# Side-chain swaps in a nanobody against an ImmA/IrrE family peptidase

The target is an ImmA/IrrE family metallo-endopeptidase from Nocardioides. The site is a mostly helical surface, edged by loops, that mixes hydrophobic side chains with acidic and basic ones.

Target sequence: MVDPIHVFRDPRRHRHHPWRVFGTYRDWRLVWTDDLPDGQWGLTSFDERRVYLANGLDEAERRCTIAHETQHIVRGPCAPDRRMREELIIDRKVGRLLAPSIRWIGHALAWHQADHEKAAWELWVDDDTLAVRLSSLTPRERAYLDEQLATITI

The binder is a 125-residue nanobody (VHH), which starts as: EVQLVESGGGLVQPGGSLRLSCAASGFDLGLYVMSWVRQAPGKGLEWVATIIGVRGRKYYVDSVKGRFTISRDNAKKSLYLQMNSLRAEDTAVYYCARGDYNVTDDNDDYLFLHRGQGTLVTVSS

Numbering runs sequentially along each chain, not by an antibody scheme. Every structure and binding outcome here is an in silico prediction, not a measurement. Each variant is built on and compared with the parent sequence, meaning the best design so far, and all swaps are in the binder.

## 1. p.Thr50Tyr/p.Asn107Thr

In the p.Thr50Tyr/p.Asn107Thr variant, the predicted interaction with the target is weakened. Thr50 in CDR2 only grazes target Leu88, and Asn107 in CDR3 has no lasting partner. A tyrosine may be too bulky at position 50, but the variant has no reliable modelled placement to confirm that.

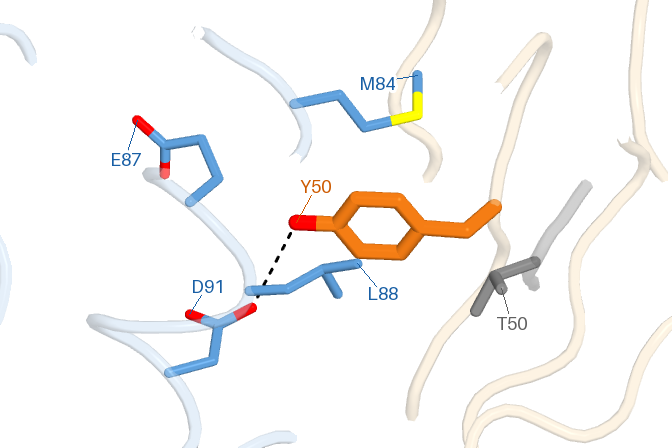
The p.Thr50Tyr swap, with the old side chain in gray, the new one in orange, and target Met84, Glu87, Leu88 and Asp91 in blue. Throughout, dashed lines are the polar contacts of just the one model drawn; the text follows the consensus of the predictions, so the two can differ.

## 2. p.Arg55Tyr/p.Val103Asp/p.Thr104Gln

The modelled outcome of p.Arg55Tyr/p.Val103Asp/p.Thr104Gln is a greatly destabilized complex. In the parent sequence, Arg55 in CDR2 lies against target Trp41, hydrogen bonds to the Gly39 backbone and forms a salt bridge with Asp128. In CDR3, Val103 rests on target Leu88, Ile89 and Arg92, while Thr104 makes only glancing contact.

The new contacts are uncertain. Losing the salt bridge and putting a carboxylate beside hydrophobic residues could both be costly.

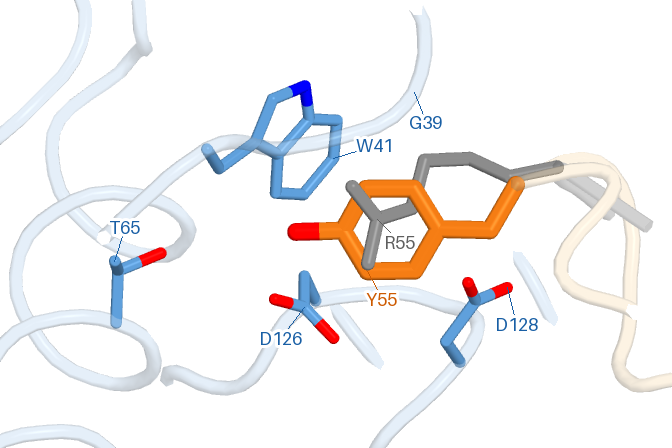
The p.Arg55Tyr swap, overlaid on the parent's pose, with target Gly39, Trp41 and Asp128.

## 3. p.Gly99Arg/p.Thr104His

The prediction places p.Gly99Arg/p.Thr104His below the parent sequence. Both CDR3 residues only brush the target, Gly99 at Ser135 and Thr104 at Arg85, Ile89 and Arg92. Larger side chains might crowd these spots or reshape the loop, though there is no dependable structure to check.

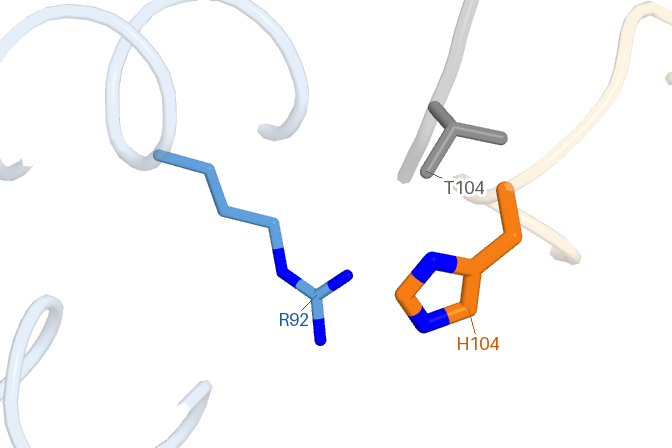
The p.Thr104His swap beside target Arg92.

## 4. p.Leu31Gln/p.Arg57His

Given p.Leu31Gln/p.Arg57His, the variant is expected to fall far short of the parent sequence. Leu31 in CDR1 leans on target His116, and Arg57 in CDR2 pairs with target Asp91 and Asp128. Histidine is shorter and mostly neutral, so it probably cannot replace those salt bridges. The variant's placement is unresolved, and the more polar Gln31 may share the blame.

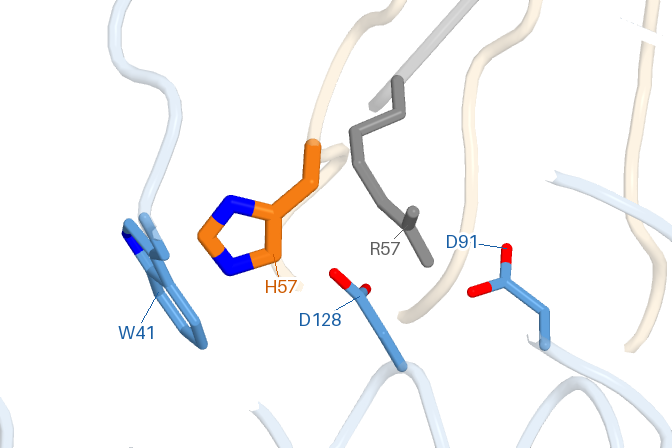
The p.Arg57His swap with target Trp41, Asp91 and Asp128.

## 5. p.Tyr32Ile/p.Arg55Lys/p.Arg57Lys

The bottom line on p.Tyr32Ile/p.Arg55Lys/p.Arg57Lys is poorer predicted binding. The lysines keep the positive charge that suits target Asp91 and Asp128, but lack arginine's reach and its flat, hydrogen-bonding guanidinium group. CDR1 also loses the Tyr32 ring, where the parent meets target His116. With no trustworthy pose, this only hints that charge alone is not enough.

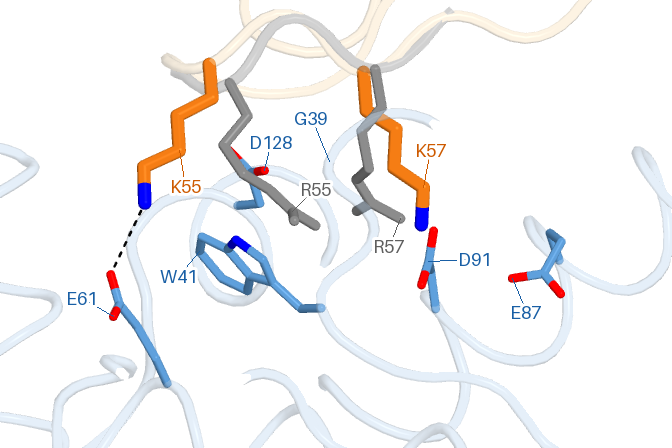
The p.Arg55Lys/p.Arg57Lys swaps with target Gly39, Trp41, Asp91 and Asp128.

## 6. p.Arg57Asn/p.Asn107Glu/p.Leu113Tyr

For p.Arg57Asn/p.Asn107Glu/p.Leu113Tyr, computed affinity is sharply diminished versus the parent sequence. In CDR3, Asn107 has no stable contact and Leu113 just reaches target Arg142. The likeliest cost is therefore the Arg57 salt bridges, which a neutral asparagine cannot make. That is inferred from the parent, since the variant finds no clear position on the target.

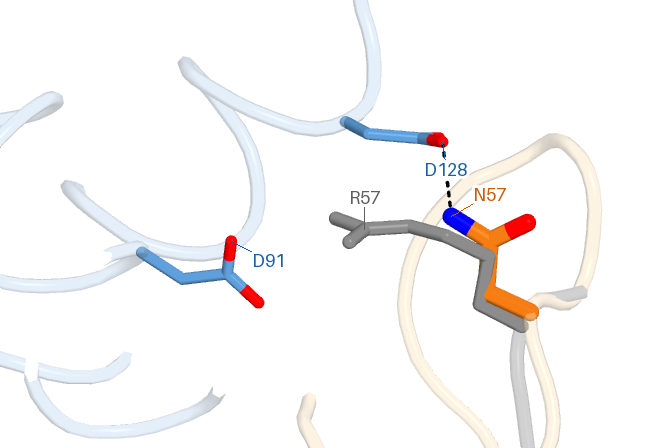
The p.Arg57Asn swap with target Asp91 and Asp128.

## 7. p.Tyr59Ser/p.Asn102Asp

In the p.Tyr59Ser/p.Asn102Asp variant, the modelled interaction is weakened. Tyr59 in CDR2 lies across target Met84, Glu87 and Leu88, a surface that serine is probably too small to cover. Asn102 in CDR3 has no regular partner, but its new charge could still matter, and the resulting geometry is uncertain.

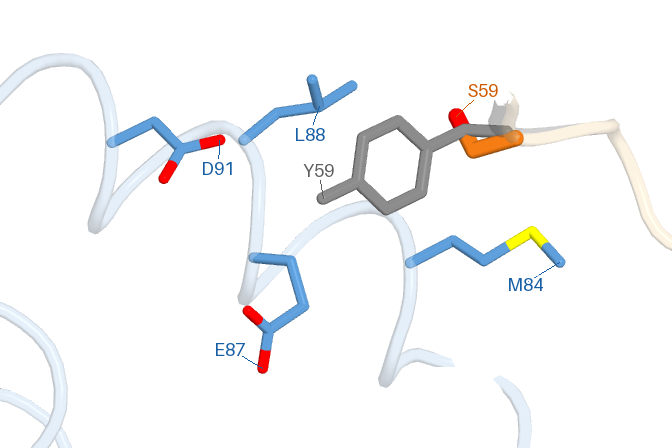
The p.Tyr59Ser swap, overlaid on the parent's pose, with target Met84, Glu87, Leu88 and Asp91.

## 8. p.Val33Met/p.Ile52Asn

The predicted outcome of p.Val33Met/p.Ile52Asn is a less stable complex. Val33 in CDR1 and Ile52 in CDR2 both sit against target Val132, and Val33 also meets target Ser135 through packing and a backbone hydrogen bond. No firm pose emerges, but a longer methionine and a polar asparagine plausibly spoil this compact hydrophobic fit.

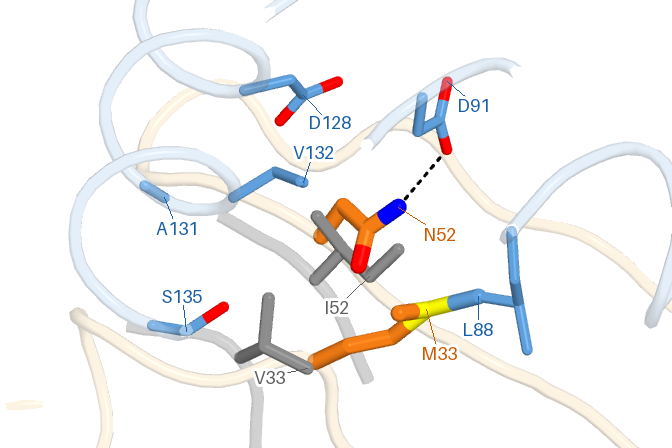
The p.Val33Met/p.Ile52Asn swaps with target Leu88, Asp128, Val132 and Ser135.

## 9. p.Tyr59His/p.Val103Gly

Modelling ranks p.Tyr59His/p.Val103Gly below the parent sequence. Both original residues touch target Leu88. Histidine offers a smaller, more polar ring and glycine has no side chain, so reduced hydrophobic cover is a reasonable guess, although the new contacts cannot be read reliably.

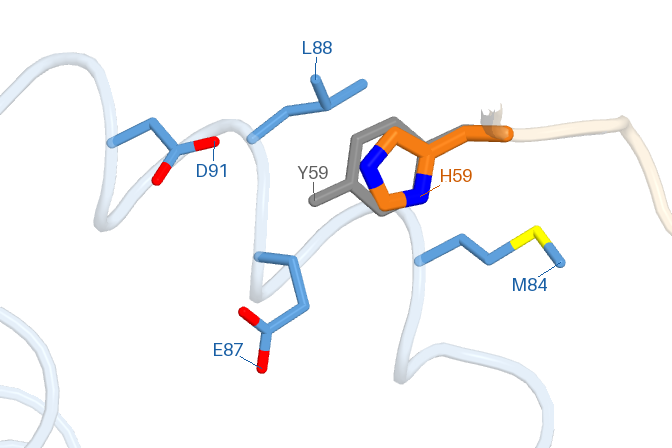
The p.Tyr59His swap, overlaid on the parent's pose, with target Met84, Glu87, Leu88 and Asp91.

## 10. p.Arg55Met/p.Arg57Tyr

With p.Arg55Met/p.Arg57Tyr, binding is expected to fall well short of the parent sequence. Only the two CDR2 arginines change, so the loss belongs to this pair. The replacements keep bulk but carry no charge, and the variant has no convincing placement. This suggests that target Asp91 and Asp128 need positively charged partners.

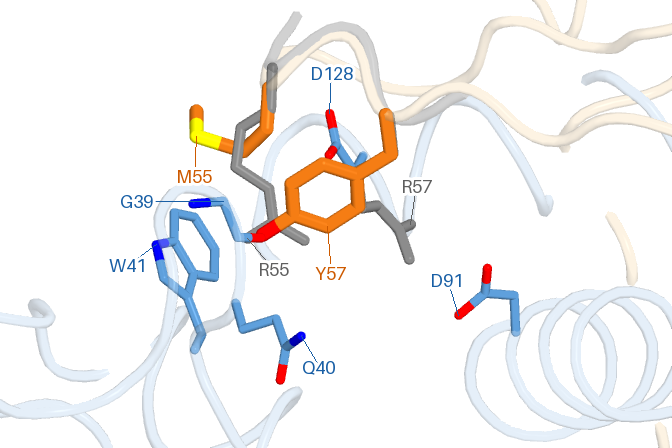
The p.Arg55Met/p.Arg57Tyr swaps, overlaid on the parent's pose, with target Trp41, Asp91 and Asp128.

## 11. p.Asn107Ser/p.Asp109Ser

The bottom line on p.Asn107Ser/p.Asp109Ser is improved predicted binding, and both swaps carry forward. Neither CDR3 position holds a lasting target contact before or after, so direct contacts do not explain the gain.

The binder does shift. Leu31 picks up target Ala131, Ile52 picks up Leu88 and Tyr101 picks up Asp91. Meanwhile Tyr32 leaves target His116, and Val33 loses Val132 and its hydrogen bond to Ser135. The small, neutral serines may act through the loop's shape.

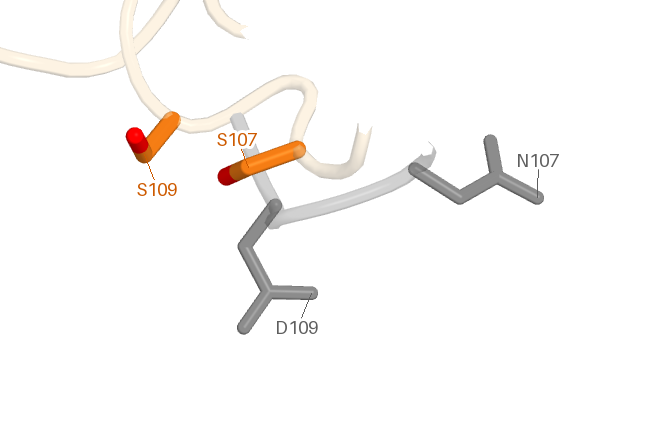
The p.Asn107Ser/p.Asp109Ser swaps, with the old binder overlaid on the new pose and no target residue near enough to draw.

## 12. p.Tyr101Ile/p.Thr104Ser

For p.Tyr101Ile/p.Thr104Ser, computed affinity improves, making this the new parent sequence. Tyr101 contacts target Leu88, Asp91, Val132 and Ser135, whereas Ile101 has no consistent partner. Thr104's backbone hydrogen bond to target Arg85 gives way to a light touch of Ser104 on Ile89.

The pose moves again, restoring the Tyr32 and Val33 contacts with target His116, Val132 and Ser135. In exchange, Leu31 loses target Ala131, Asp105 loses Arg85 and Tyr110 loses Leu88. A slimmer CDR3 may let CDR1 settle back onto the target.

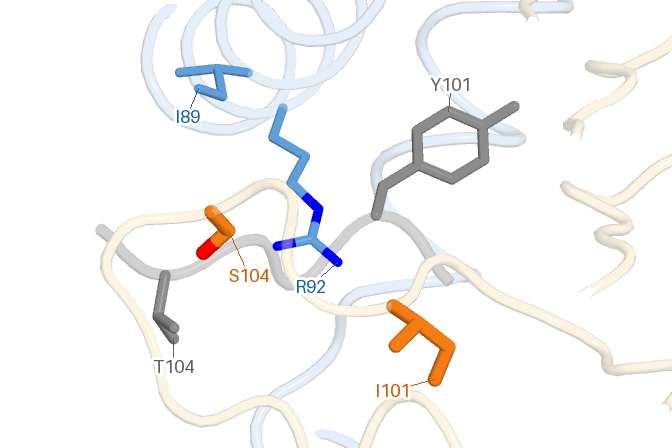
The p.Tyr101Ile/p.Thr104Ser swaps near target Ile89 and Arg92, with the old binder overlaid on the new pose.

## 13. p.Leu31Val/p.Tyr59Arg

In the p.Leu31Val/p.Tyr59Arg variant, the predicted interaction is greatly weakened. Val31 still meets target His116, but Arg59 trades tyrosine's packing on target Met84, Glu87 and Leu88 for a salt bridge with Asp91.

The binder shifts, adding salt bridges from Arg55 to target Glu61 and from Asp108 to target Arg82. Tyr32 moves from target His116 to Ser135, while Thr50 and Ile52 come off Leu88 and Val132. The added charge pairs apparently do not repay the lost packing.

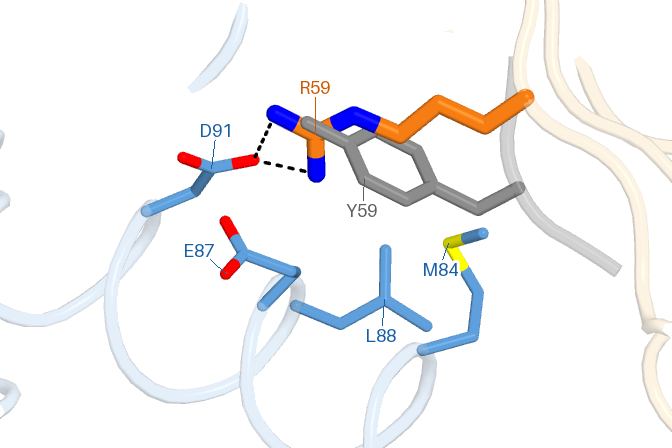
The p.Tyr59Arg swap with target Met84, Glu87, Leu88 and Asp91.

## 14. p.Val33Ile/p.Ser104Asp/p.Leu113Gly

The modelled outcome of p.Val33Ile/p.Ser104Asp/p.Leu113Gly is a much less stable complex. Position 33 gives up target Val132 and Ser135 for Leu88, Asp104 loses the light touch on Ile89, and Gly113 loses leucine's contact with Arg142. In the shifted pose, Tyr32 leaves target His116, and Trp47 and Thr50 leave Leu88. Position 33 may have no room for an extra carbon, though the other swaps could matter as much.

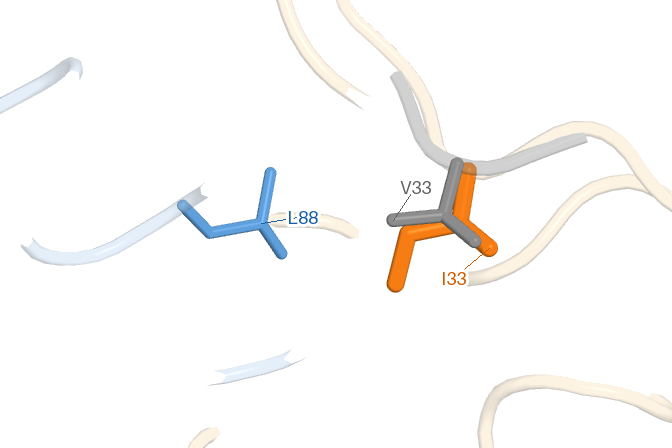
The p.Val33Ile swap beside target Leu88, with the old binder overlaid on the new pose.

## 15. p.Asp100Asn/p.Asp105Glu/p.His114Tyr

The prediction places p.Asp100Asn/p.Asp105Glu/p.His114Tyr above the parent sequence, and all three CDR3 swaps are kept. Position 100 exchanges a salt bridge with target Arg92 for a hydrogen bond to the Leu88 backbone. Asp105 and His114 have no steady partners in the parent, but Glu105 forms a salt bridge with target Arg75 and Tyr114 lies against Arg142. Binder Asp108 also gains a salt bridge with target Arg85.

Glutamate's extra reach and tyrosine's broad ring both plausibly suit these arginines, but no single swap can take the credit.

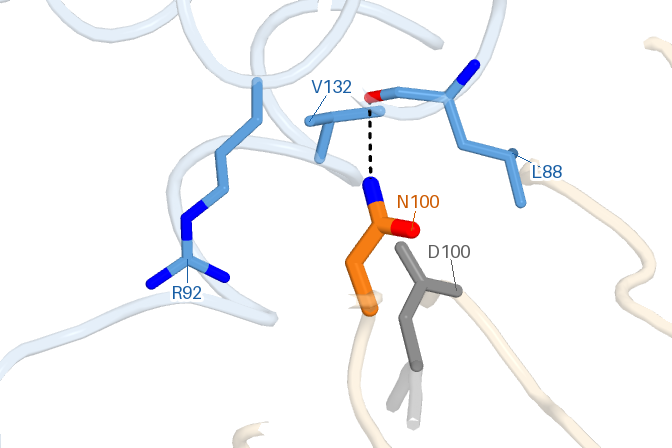
The p.Asp100Asn swap with target Leu88, Arg92 and Val132.

## 16. p.Gly53Thr/p.Arg55Lys

Given p.Gly53Thr/p.Arg55Lys, the variant is expected to bind far less well than the parent sequence. In CDR2, Gly53 only skims target Asp128 and Ala131, whereas Thr53 hydrogen bonds to Asp128. Lys55 stays on target Trp41 but loses arginine's contacts with Gly39 and Asp128.

Elsewhere, Asn100 gains packing on target Leu88 and Asn102 a hydrogen bond to Arg92, while Tyr32 loses Leu134. Lysine again looks like a poor stand-in for arginine, though replacing glycine could also strain the loop.

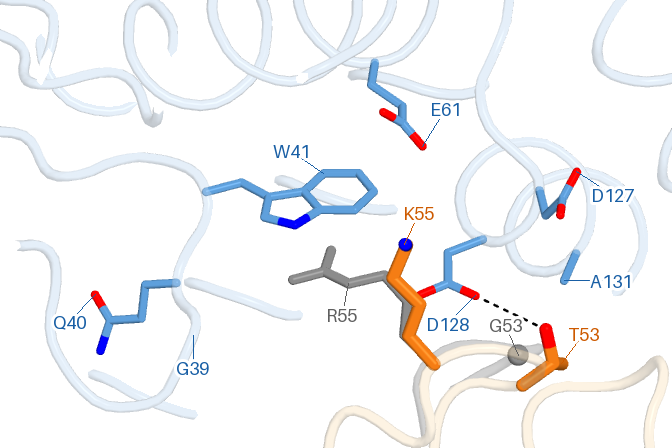
The p.Gly53Thr/p.Arg55Lys swaps with target Gly39, Trp41, Asp128 and Ala131.

## What this target wants from a binder

The best design is variant 15, which carries p.Asp100Asn/p.Tyr101Ile/p.Thr104Ser/p.Asp105Glu/p.Asn107Ser/p.Asp109Ser/p.His114Tyr. Its interface is confidently modelled, and it is predicted to bind far better than the starting design.

Final sequence: EVQLVESGGGLVQPGGSLRLSCAASGFDLGLYVMSWVRQAPGKGLEWVATIIGVRGRKYYVDSVKGRFTISRDNAKKSLYLQMNSLRAEDTAVYYCARGNINVSEDSDSYLFLYRGQGTLVTVSS

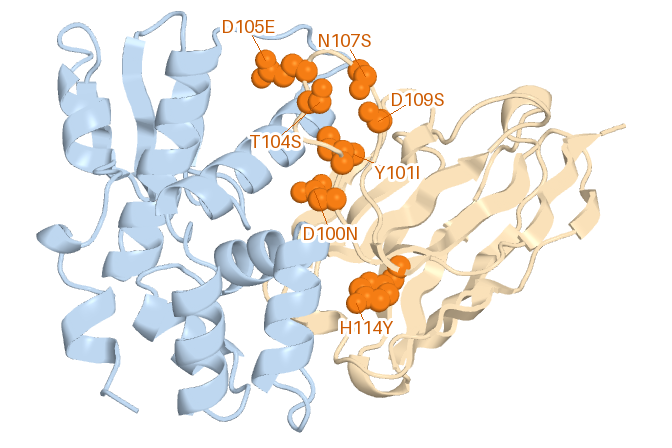
The whole final complex, with the target in pale blue, the binder in pale orange and the side chains that differ from the start as orange spheres.

The predictions favor arginines at binder positions 55 and 57, the first against target Gly39, Trp41 and Asp128, the second between Asp91 and Asp128. They also favor compact hydrophobic residues at 33 and 52 over target Val132, and aromatic Trp47 and Tyr59 over target Met84 and Leu88. Binder Leu31 and Tyr32 cover target His116.

All the retained swaps lie in CDR3, where small serines are favored at 104, 107 and 109. In the final model, hydrophobic Ile101 and Val103 lie along the target helix from Arg85 to Arg92. Acidic Glu105 and Asp108 pair with target Arg75 and Arg85, and Leu113 and Tyr114 rest on target Arg142.

The predictions argue against replacing the CDR2 arginines, even with lysine, giving up Tyr59, enlarging Val33, or making Val103 charged or tiny. Because the swaps always come in groups, each of these single-position preferences remains an inference.